The target is a KTSC domain-containing protein: MPSSVIRAWNYDEAEQRLDVTFVSGKRYSYHEVPPPVAEGMREAFSKGSYFNRRIRDHFAFTEHRRRTSLAE

The starting antibody Fv, numbered sequentially along each chain, is: VH: QVQLQQSGPRLVRPSQTLSLTCAISGDSISDEAVAWSWIRQSPSRGLEWLGRTYAWRNASNDYAVSVKSRITVNPDTSRNQFTLQLNSVTPEDTALYYCARMDLKKLAFDIWGQGTLVTVSS VL: QSALTQPASVSGSPGQSITISCTGTSSDDDLRNFISWYQQHPDKAPKVLLYEVKKLASGVSSRFSGSKSGNTASLTISGLQAEDQADYHCSSRTSGNLWVFGGGTKLTVL

Folding the sequences together gives this model.
Amino acid sequence: MPSSVIRAWNYDEAEQRLDVTFVSGKRYSYHEVPPPVAEGMREAFSKGSYFNRRIRDHFAFTEHRRRTSLAE
Amino acid sequence: QVQLQQSGPRLVRPSQTLSLTCAISGDSISDEAVAWSWIRQSPSRGLEWLGRTYAWRNASNDYAVSVKSRITVNPDTSRNQFTLQLNSVTPEDTALYYCARMDLKKLAFDIWGQGTLVTVSS
Amino acid sequence: QSALTQPASVSGSPGQSITISCTGTSSDDDLRNFISWYQQHPDKAPKVLLYEVKKLASGVSSRFSGSKSGNTASLTISGLQAEDQADYHCSSRTSGNLWVFGGGTKLTVL
């Protein structure tokens, strides 16, 4: 698996969903992430390191496969 | 081997508070890989999810809309257990109550307690 | 709060395959990808069979399989056996990170 270099992330508290966009452009939603675990993303010195250790293989997720903005 | 053992009264009068306890063995209530829920099964209905806790201090709980104004789920880390409190009960709250663990990687209720039939009547 | 519809009952003979439907799931992949199925024998707690639509829970026979199409999830039991006689429940994640169950299906093995 290539590096999990994170371009952007957001936590939707109502859905308890952590949305992550990697520099590759791939987008994932991690589900049922407890607020204290998501808070760790905000507090971490290295977001990618925290993500790999605490999020990546610990929660159910959806991969959002999106077409490029150009036509397919 | 993880087990959930339920306890609590089986008869509750209308307007009183229903209180049930779920004791956990083989896992910690503070396990960050799981969530802890209460689910009930009424005689005329199927299963109904009521709410969940993550059992951390200050963790937000979520509750089903139908009971949100009357329900509290409380973790007790010192006793490795969690409780259900349902206030102002009516006969419609008569049901078989289960506690259950949700595996957060699978999003499924993988361990269930034995069930407690609670009757609400005068 | 339940929006999931299951048939009240289904029946089959030993060795046959049967399918139980669960209709009313969301079109949102963040929700409809997280459907689970539970088996409940009389006077017993439910037991998880499948999660994430079609993944087998630990120790569950591959005679159980799951699928989804549109707003419907399906549980299929192949090689029906007498001990499969039980109630079957579907569950789905809903908006606000809440959960709902279907009304349940009684399977009778004739």

Every structure and every effect on binding described here is predicted by computation rather than measured.

## Candidate 1: VH E32D

VH E32D leaves predicted affinity about the same as that of the starting design, our first reference. The shorter aspartate still forms the salt bridge with target R54, so either acid seems to serve, although VH W56 loses its contact with target P36. The change is not kept.

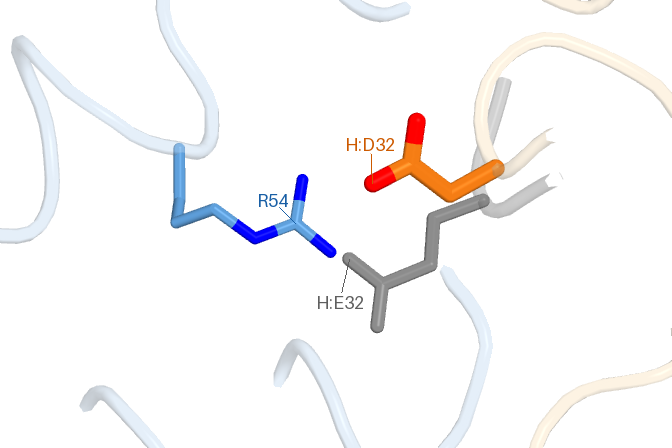
VH E32D is shown beside target R54, with the old side chain in gray, the new one in orange and the target in blue. The close-ups each come from a single predicted structure, whose polar contacts are dashed; some don't hold up in repeat predictions, and the text doesn't count them.

## Candidate 2: VH L107Y

With VH L107Y, predicted affinity decreases. In the reference, this CDR-H3 leucine rests against target E32 and A60. The candidate cannot be placed reliably on the target, but a plausible reading is that tyrosine is too bulky for the spot. Leucine stays.

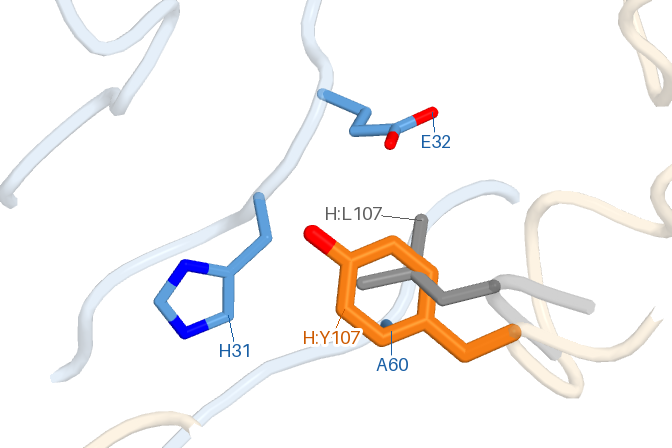
VH L107Y is shown with target H31, E32 and A60.

## Candidate 3: VL G96P

Predicted affinity holds roughly steady with VL G96P. Proline has no backbone NH to donate, and the glycine's backbone hydrogen bond to target E15 gives way to packing against that residue. Nearby polar contacts reshuffle: VL R93 gains a salt bridge with target E32, for instance, while VL N97 loses its hydrogen bond there. Gains and losses appear to cancel, and the reference stands.

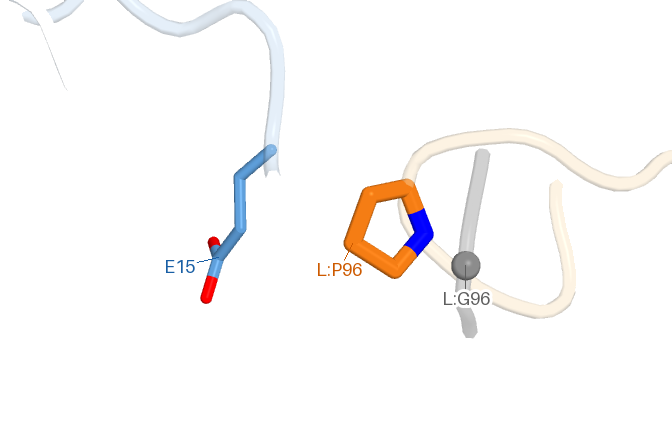
VL G96P is shown beside target E15, with the old binder laid onto the new pose.

## Candidate 4: VH S60T/L104W and VL F34R

Combining VH S60T/L104W with VL F34R sharply decreases predicted affinity. In the reference, VH L104 lies against target E32 and F59 and makes a backbone-to-backbone hydrogen bond with target A60. VL F34 covers target H31 and A60, while VH S60 only grazes target Q16.

No trustworthy pose emerges, and the set is dropped. Tryptophan may crowd its site, or arginine may be a poor substitute for an aromatic ring, but the effects cannot be separated.

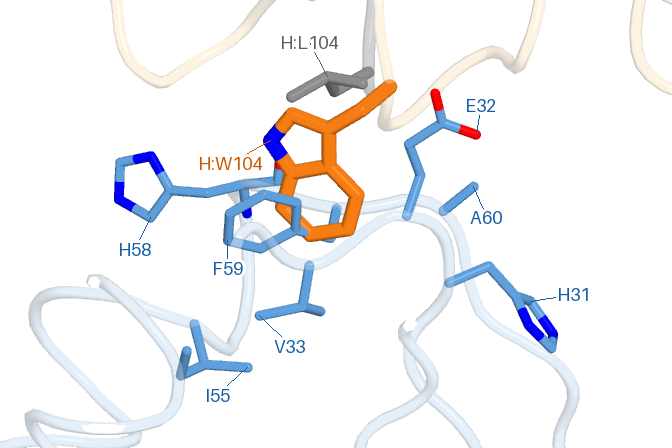
VH L104W is laid onto the reference pose, among target residues including E32, H58, F59 and A60.

## Candidate 5: VH E32D and VL S95N/G96S

VH E32D returns alongside VL S95N/G96S, and predicted affinity decreases. Both original CDR-L3 residues hydrogen-bond to target E15, the glycine through its backbone. The new contacts are too uncertain to read. Since VH E32D alone is neutral, the VL pair is the likelier cause, perhaps by disturbing the loop beside target E15. Nothing is carried forward.

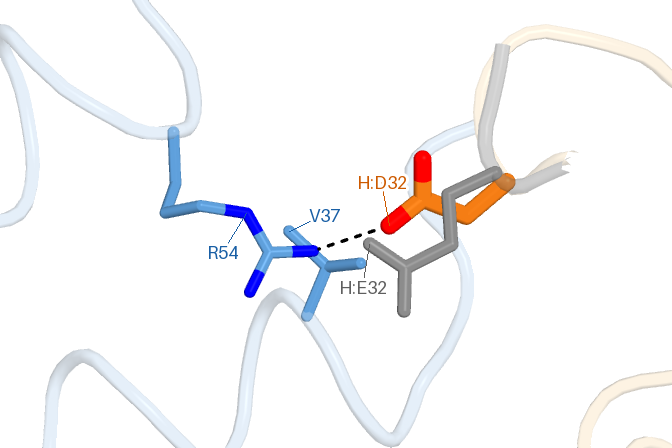
VH E32D is shown with target V37 and R54.

## Candidate 6: VH E32M/K105L and VL D30S

A large decrease in predicted affinity follows VH E32M/K105L with VL D30S. Each change removes a charged residue that touches the target. In the reference, VH E32 pairs with target R54, VH K105 hydrogen-bonds to the backbone of target D57, and VL D30 packs against target H31 while bonding to target T62 and H64. Giving these up together probably costs too much, though there is no dependable pose to confirm it. The reference stays.

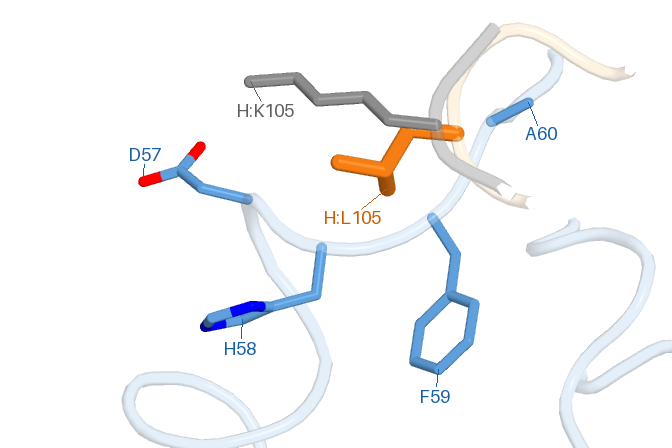
VH K105L is laid onto the reference pose beside target D57, H58, F59 and A60.

## Candidate 7: VH E32L/Y54R and VL N97Y

With VH E32L/Y54R and VL N97Y, predicted affinity is essentially unchanged. VH L32 gives up the salt bridge with target R54, and VL Y97 keeps none of the asparagine's contacts with target E15, Q16 and E32. The arginine at VH 54 does much of the tyrosine's job, touching target P34 and hydrogen-bonding to target Q16 and the backbone of target E32. Meanwhile, VL R93 gains salt bridges with target E15 and E32, which may offset the losses. The changes are not kept.

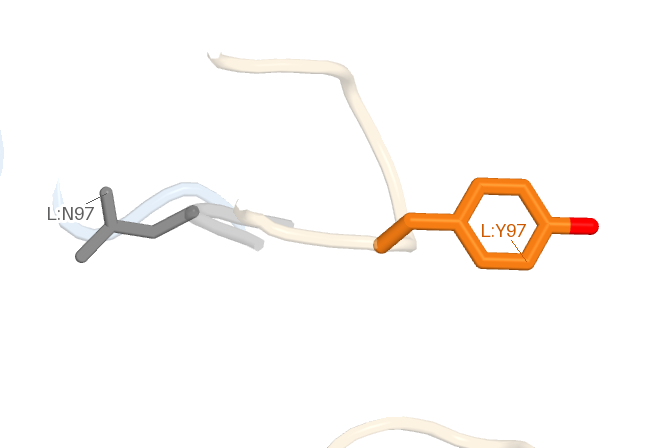
VL N97Y is shown with the old binder laid onto the new pose and no target residue close enough to draw.

## Candidate 8: VH E32D and VL N97L/W99R

Pairing VH E32D with VL N97L/W99R greatly increases predicted affinity. Where the tryptophan only brushes target E32, VL R99 forms a salt bridge with it. VL L97 drops the asparagine's hydrogen bonds and packs against target E15 and Q16, and VL R93 gains a salt bridge with target E15. VH D32 loses the link to target R54 and merely skims target H58.

Given the neutral result for VH E32D alone, the gain probably comes from the VL pair, which presents more positive charge to an acidic patch. Neither VL change can be credited alone. This candidate becomes the reference.

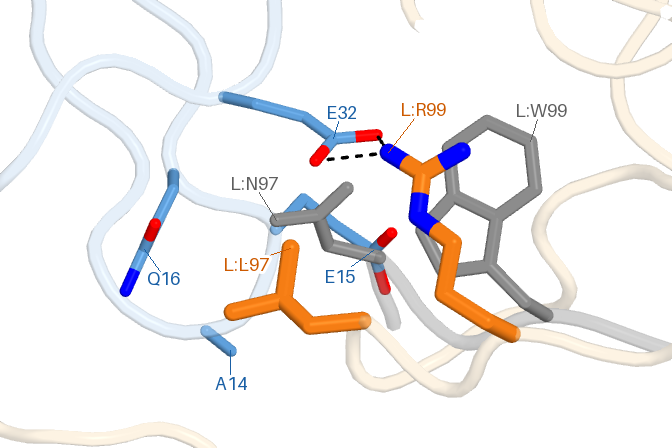
VL N97L/W99R is shown with target A14, E15, Q16 and E32.

## Candidate 9: VH W56Y and VL L97N/R99W

Predicted affinity decreases steeply when VH W56Y accompanies the reversions VL L97N/R99W. Hydrogen bonds to target Q16 and E32 return, but the salt bridges from VL R99 to target E32 and from VL R93 to target E15 disappear. VH Y56 touches target P34 and P36, where the tryptophan reaches target P34, V37 and R54. The result suggests that neutral hydrogen bonds cannot replace charge pairing here, although VH W56Y may share the blame. Candidate 8 remains the reference.

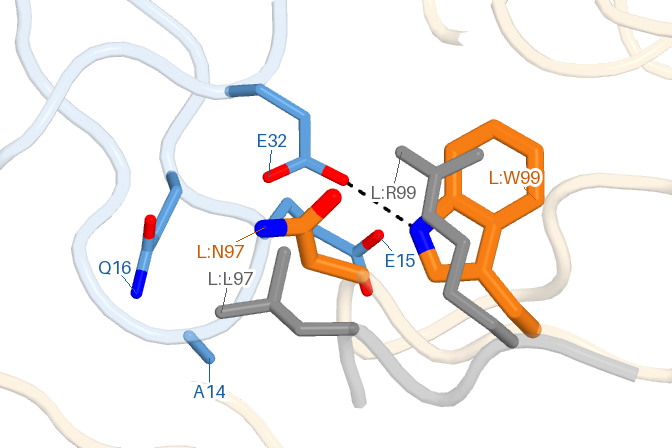
VL L97N/R99W is shown with target A14, E15, Q16 and E32.

## Candidate 10: VH A35R

VH A35R increases predicted affinity. The small CDR-H1 alanine has no lasting contact with the target, whereas arginine reaches far enough to hydrogen-bond to target Q16 and the backbone of target E32. Its length and charge seem well suited to this acidic region.

Elsewhere, VH D32 regains the salt bridge with target R54 and touches target V37, and VH W56 picks up target P35. VH Y54 and K105 lose some packing. This candidate is the new reference.

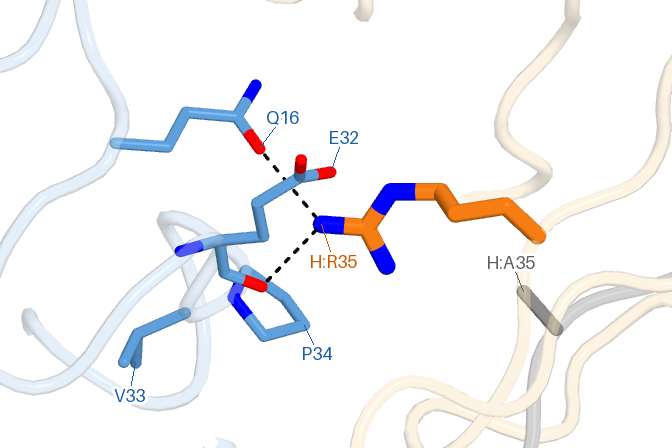
VH A35R is shown with target Q16, E32, V33 and P34.

## Candidate 11: VH R57F/L104S and VL L31N

Together, VH R57F/L104S and VL L31N decrease predicted affinity. VH S104 keeps the backbone hydrogen bond with target A60 but loses the leucine's packing against target P34 and F59. VH F57 makes new contact with target P35 and P36, while VL 31 has no stable contact before or after. The lost packing is a reasonable suspect, as is the loss of the VH R35 hydrogen bond to target Q16. The set is discarded.

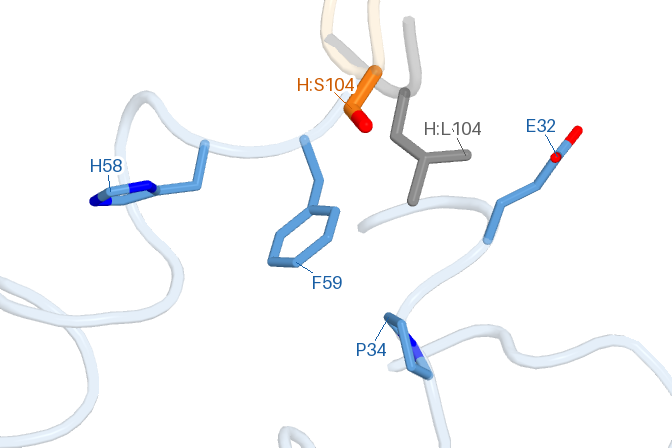
VH L104S is shown with target E32, P34, H58 and F59.

## Candidate 12: VL L97Y

On its own, VL L97Y brings a large decrease in predicted affinity. Leucine nestles against target E15, Q16 and E32, but tyrosine touches only Q16 of these. The binder shifts, and VH D32, W56 and L104 each lose packing. Tyrosine is tolerated in candidate 7, where it replaces asparagine among different neighbours, so the cost here may reflect how closely leucine fits the present interface. Leucine is retained.

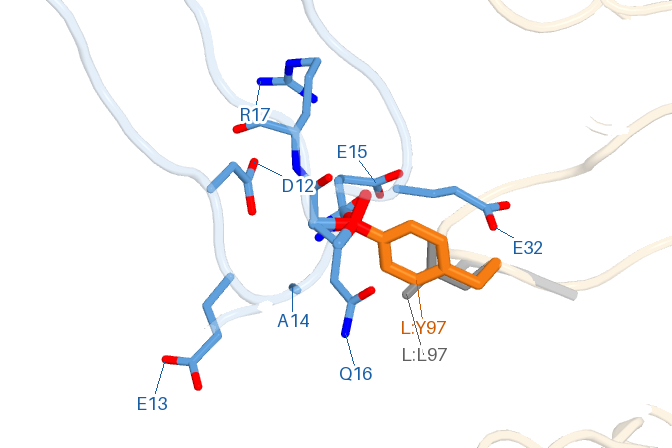
VL L97Y is shown among target residues including E15, Q16 and E32.

## Candidate 13: VL L31N

Tried alone, VL L31N makes no clear difference to predicted affinity. Neither side chain holds a contact with the target, which may explain the indifference. VL R93 exchanges its salt bridge with target E15 for hydrogen bonding and packing with target H31. The reference stands.

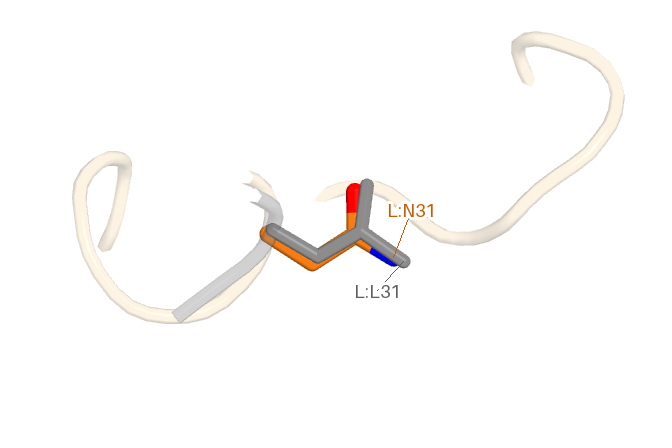
VL L31N is shown with no target residue near enough to draw.

## Candidate 14: VH R57F

Predicted affinity stays about level with VH R57F. Unlike the arginine, phenylalanine settles against target P35 and P36, while VH D32 loses touch with target V37. The added contact brings no net benefit, and the change is not kept. With this change and VL L31N each neutral alone, VH L104S becomes the likeliest cause of the decrease in candidate 11.

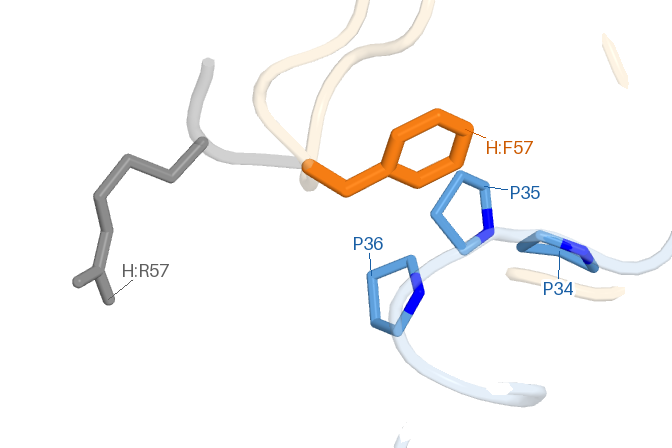
VH R57F is shown with target P34, P35 and P36.

## Candidate 15: VH R57F/L104S and VL I35F

When VH R57F/L104S is joined by VL I35F, predicted affinity decreases. Serine again preserves the backbone bond to target A60 while giving up target P34 and F59. The binder moves, VH F57 lies against target P36 and V37, and VH R35 loses its bond to target Q16. VL 35 makes no persistent target contact either way, though it could act indirectly. The pattern again points toward VH L104S, and the reference is unchanged.

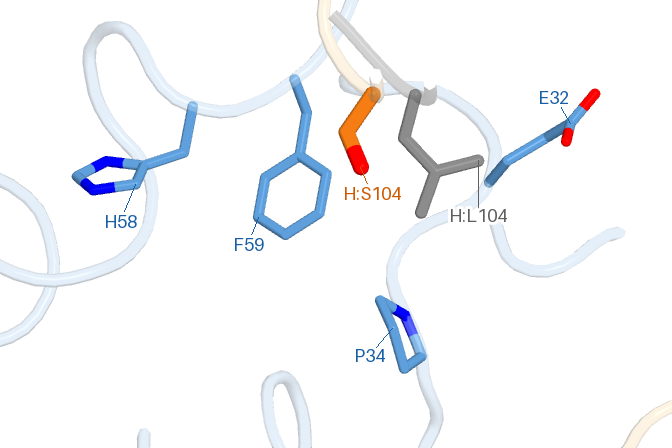
VH L104S is shown beside target E32, P34, H58 and F59.

## Candidate 16: VH L104M

VH L104M decreases predicted affinity. Methionine keeps the backbone hydrogen bond with target A60, but leans on target E32 instead of target P34 and F59. Being hydrophobic is apparently not enough, and leucine's branched shape may be what fits this site. Leucine stays.

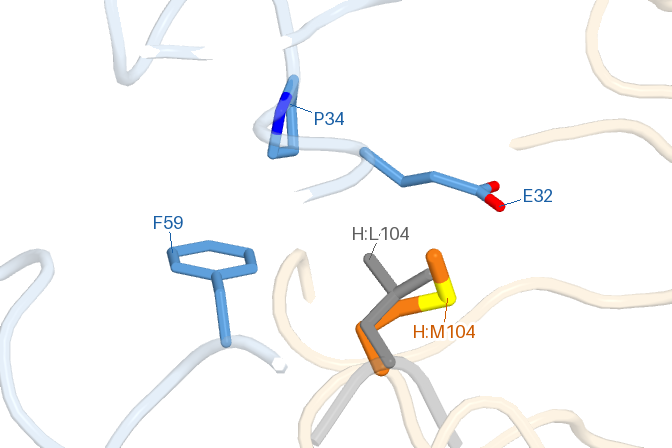
VH L104M is shown with target E32, P34 and F59.

## Candidate 17: VH W56F/M102L and VL D30G

With VH W56F/M102L and VL D30G, predicted affinity decreases. The smaller ring of VH F56 still meets target P34 and P36 but misses P35, and glycine at VL 30 loses the aspartate's packing against target H31 and T62. VH 102 only brushes target E32 in both forms. Either loss of packing could explain the result, and none of the changes is kept.

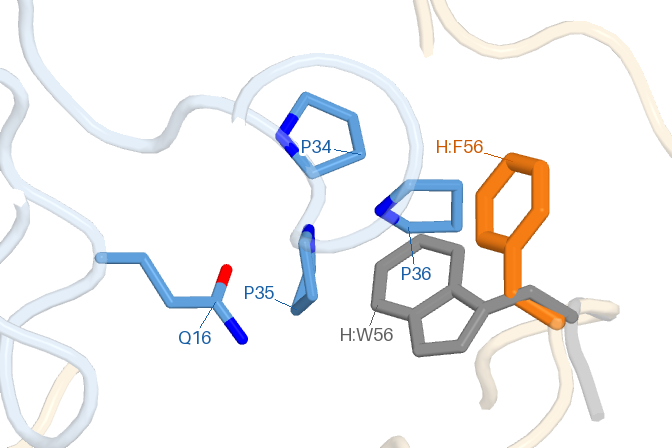
VH W56F is shown with target Q16, P34, P35 and P36.

## What the predictions favor

The best design is candidate 10, which carries VH E32D/A35R and VL N97L/W99R. Its predicted affinity is far higher than that of the starting design, and its interface is modelled with moderate confidence.

Its sequence is: VH: QVQLQQSGPRLVRPSQTLSLTCAISGDSISDDAVRWSWIRQSPSRGLEWLGRTYAWRNASNDYAVSVKSRITVNPDTSRNQFTLQLNSVTPEDTALYYCARMDLKKLAFDIWGQGTLVTVSS VL: QSALTQPASVSGSPGQSITISCTGTSSDDDLRNFISWYQQHPDKAPKVLLYEVKKLASGVSSRFSGSKSGNTASLTISGLQAEDQADYHCSSRTSGLLRVFGGGTKLTVL

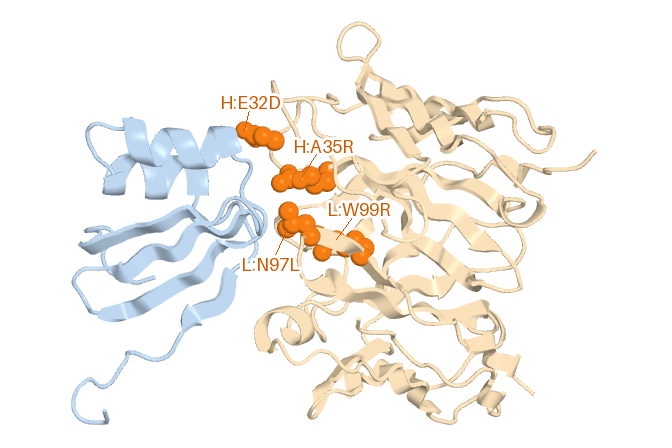
The final complex is shown with the target in pale blue, the binder in pale orange and the side chains that differ from the start as orange spheres.

Above all, the predictions favor long, positively charged side chains around target E15, Q16 and E32. Arginines at VL 93 and VL 99 supply the salt bridges, another at VH 35 adds hydrogen bonds, and a leucine at VL 97 packs against the same patch.

Next to it, the models prefer closely fitted nonpolar residues. VH L104 sits against target P34 and F59 with its backbone bonded to target A60, VH L107 and VL F34 also meet target A60, and VH W56 spans the target prolines P34 to P36. An acid at VH 32, lysine at VH 105, aspartate at VL 30 and the backbone of VL G96 complete the interface, though their individual worth is less clear.

The changes to avoid are methionine and probably serine at VH 104, tyrosine in place of VH L107 or VL L97, and stripping several charged contacts at once. Tryptophan at VH 104 and smaller rings at VH 56 are also suspect, but appear only in combinations. An extra aromatic contact from VH 57 offers no predicted gain.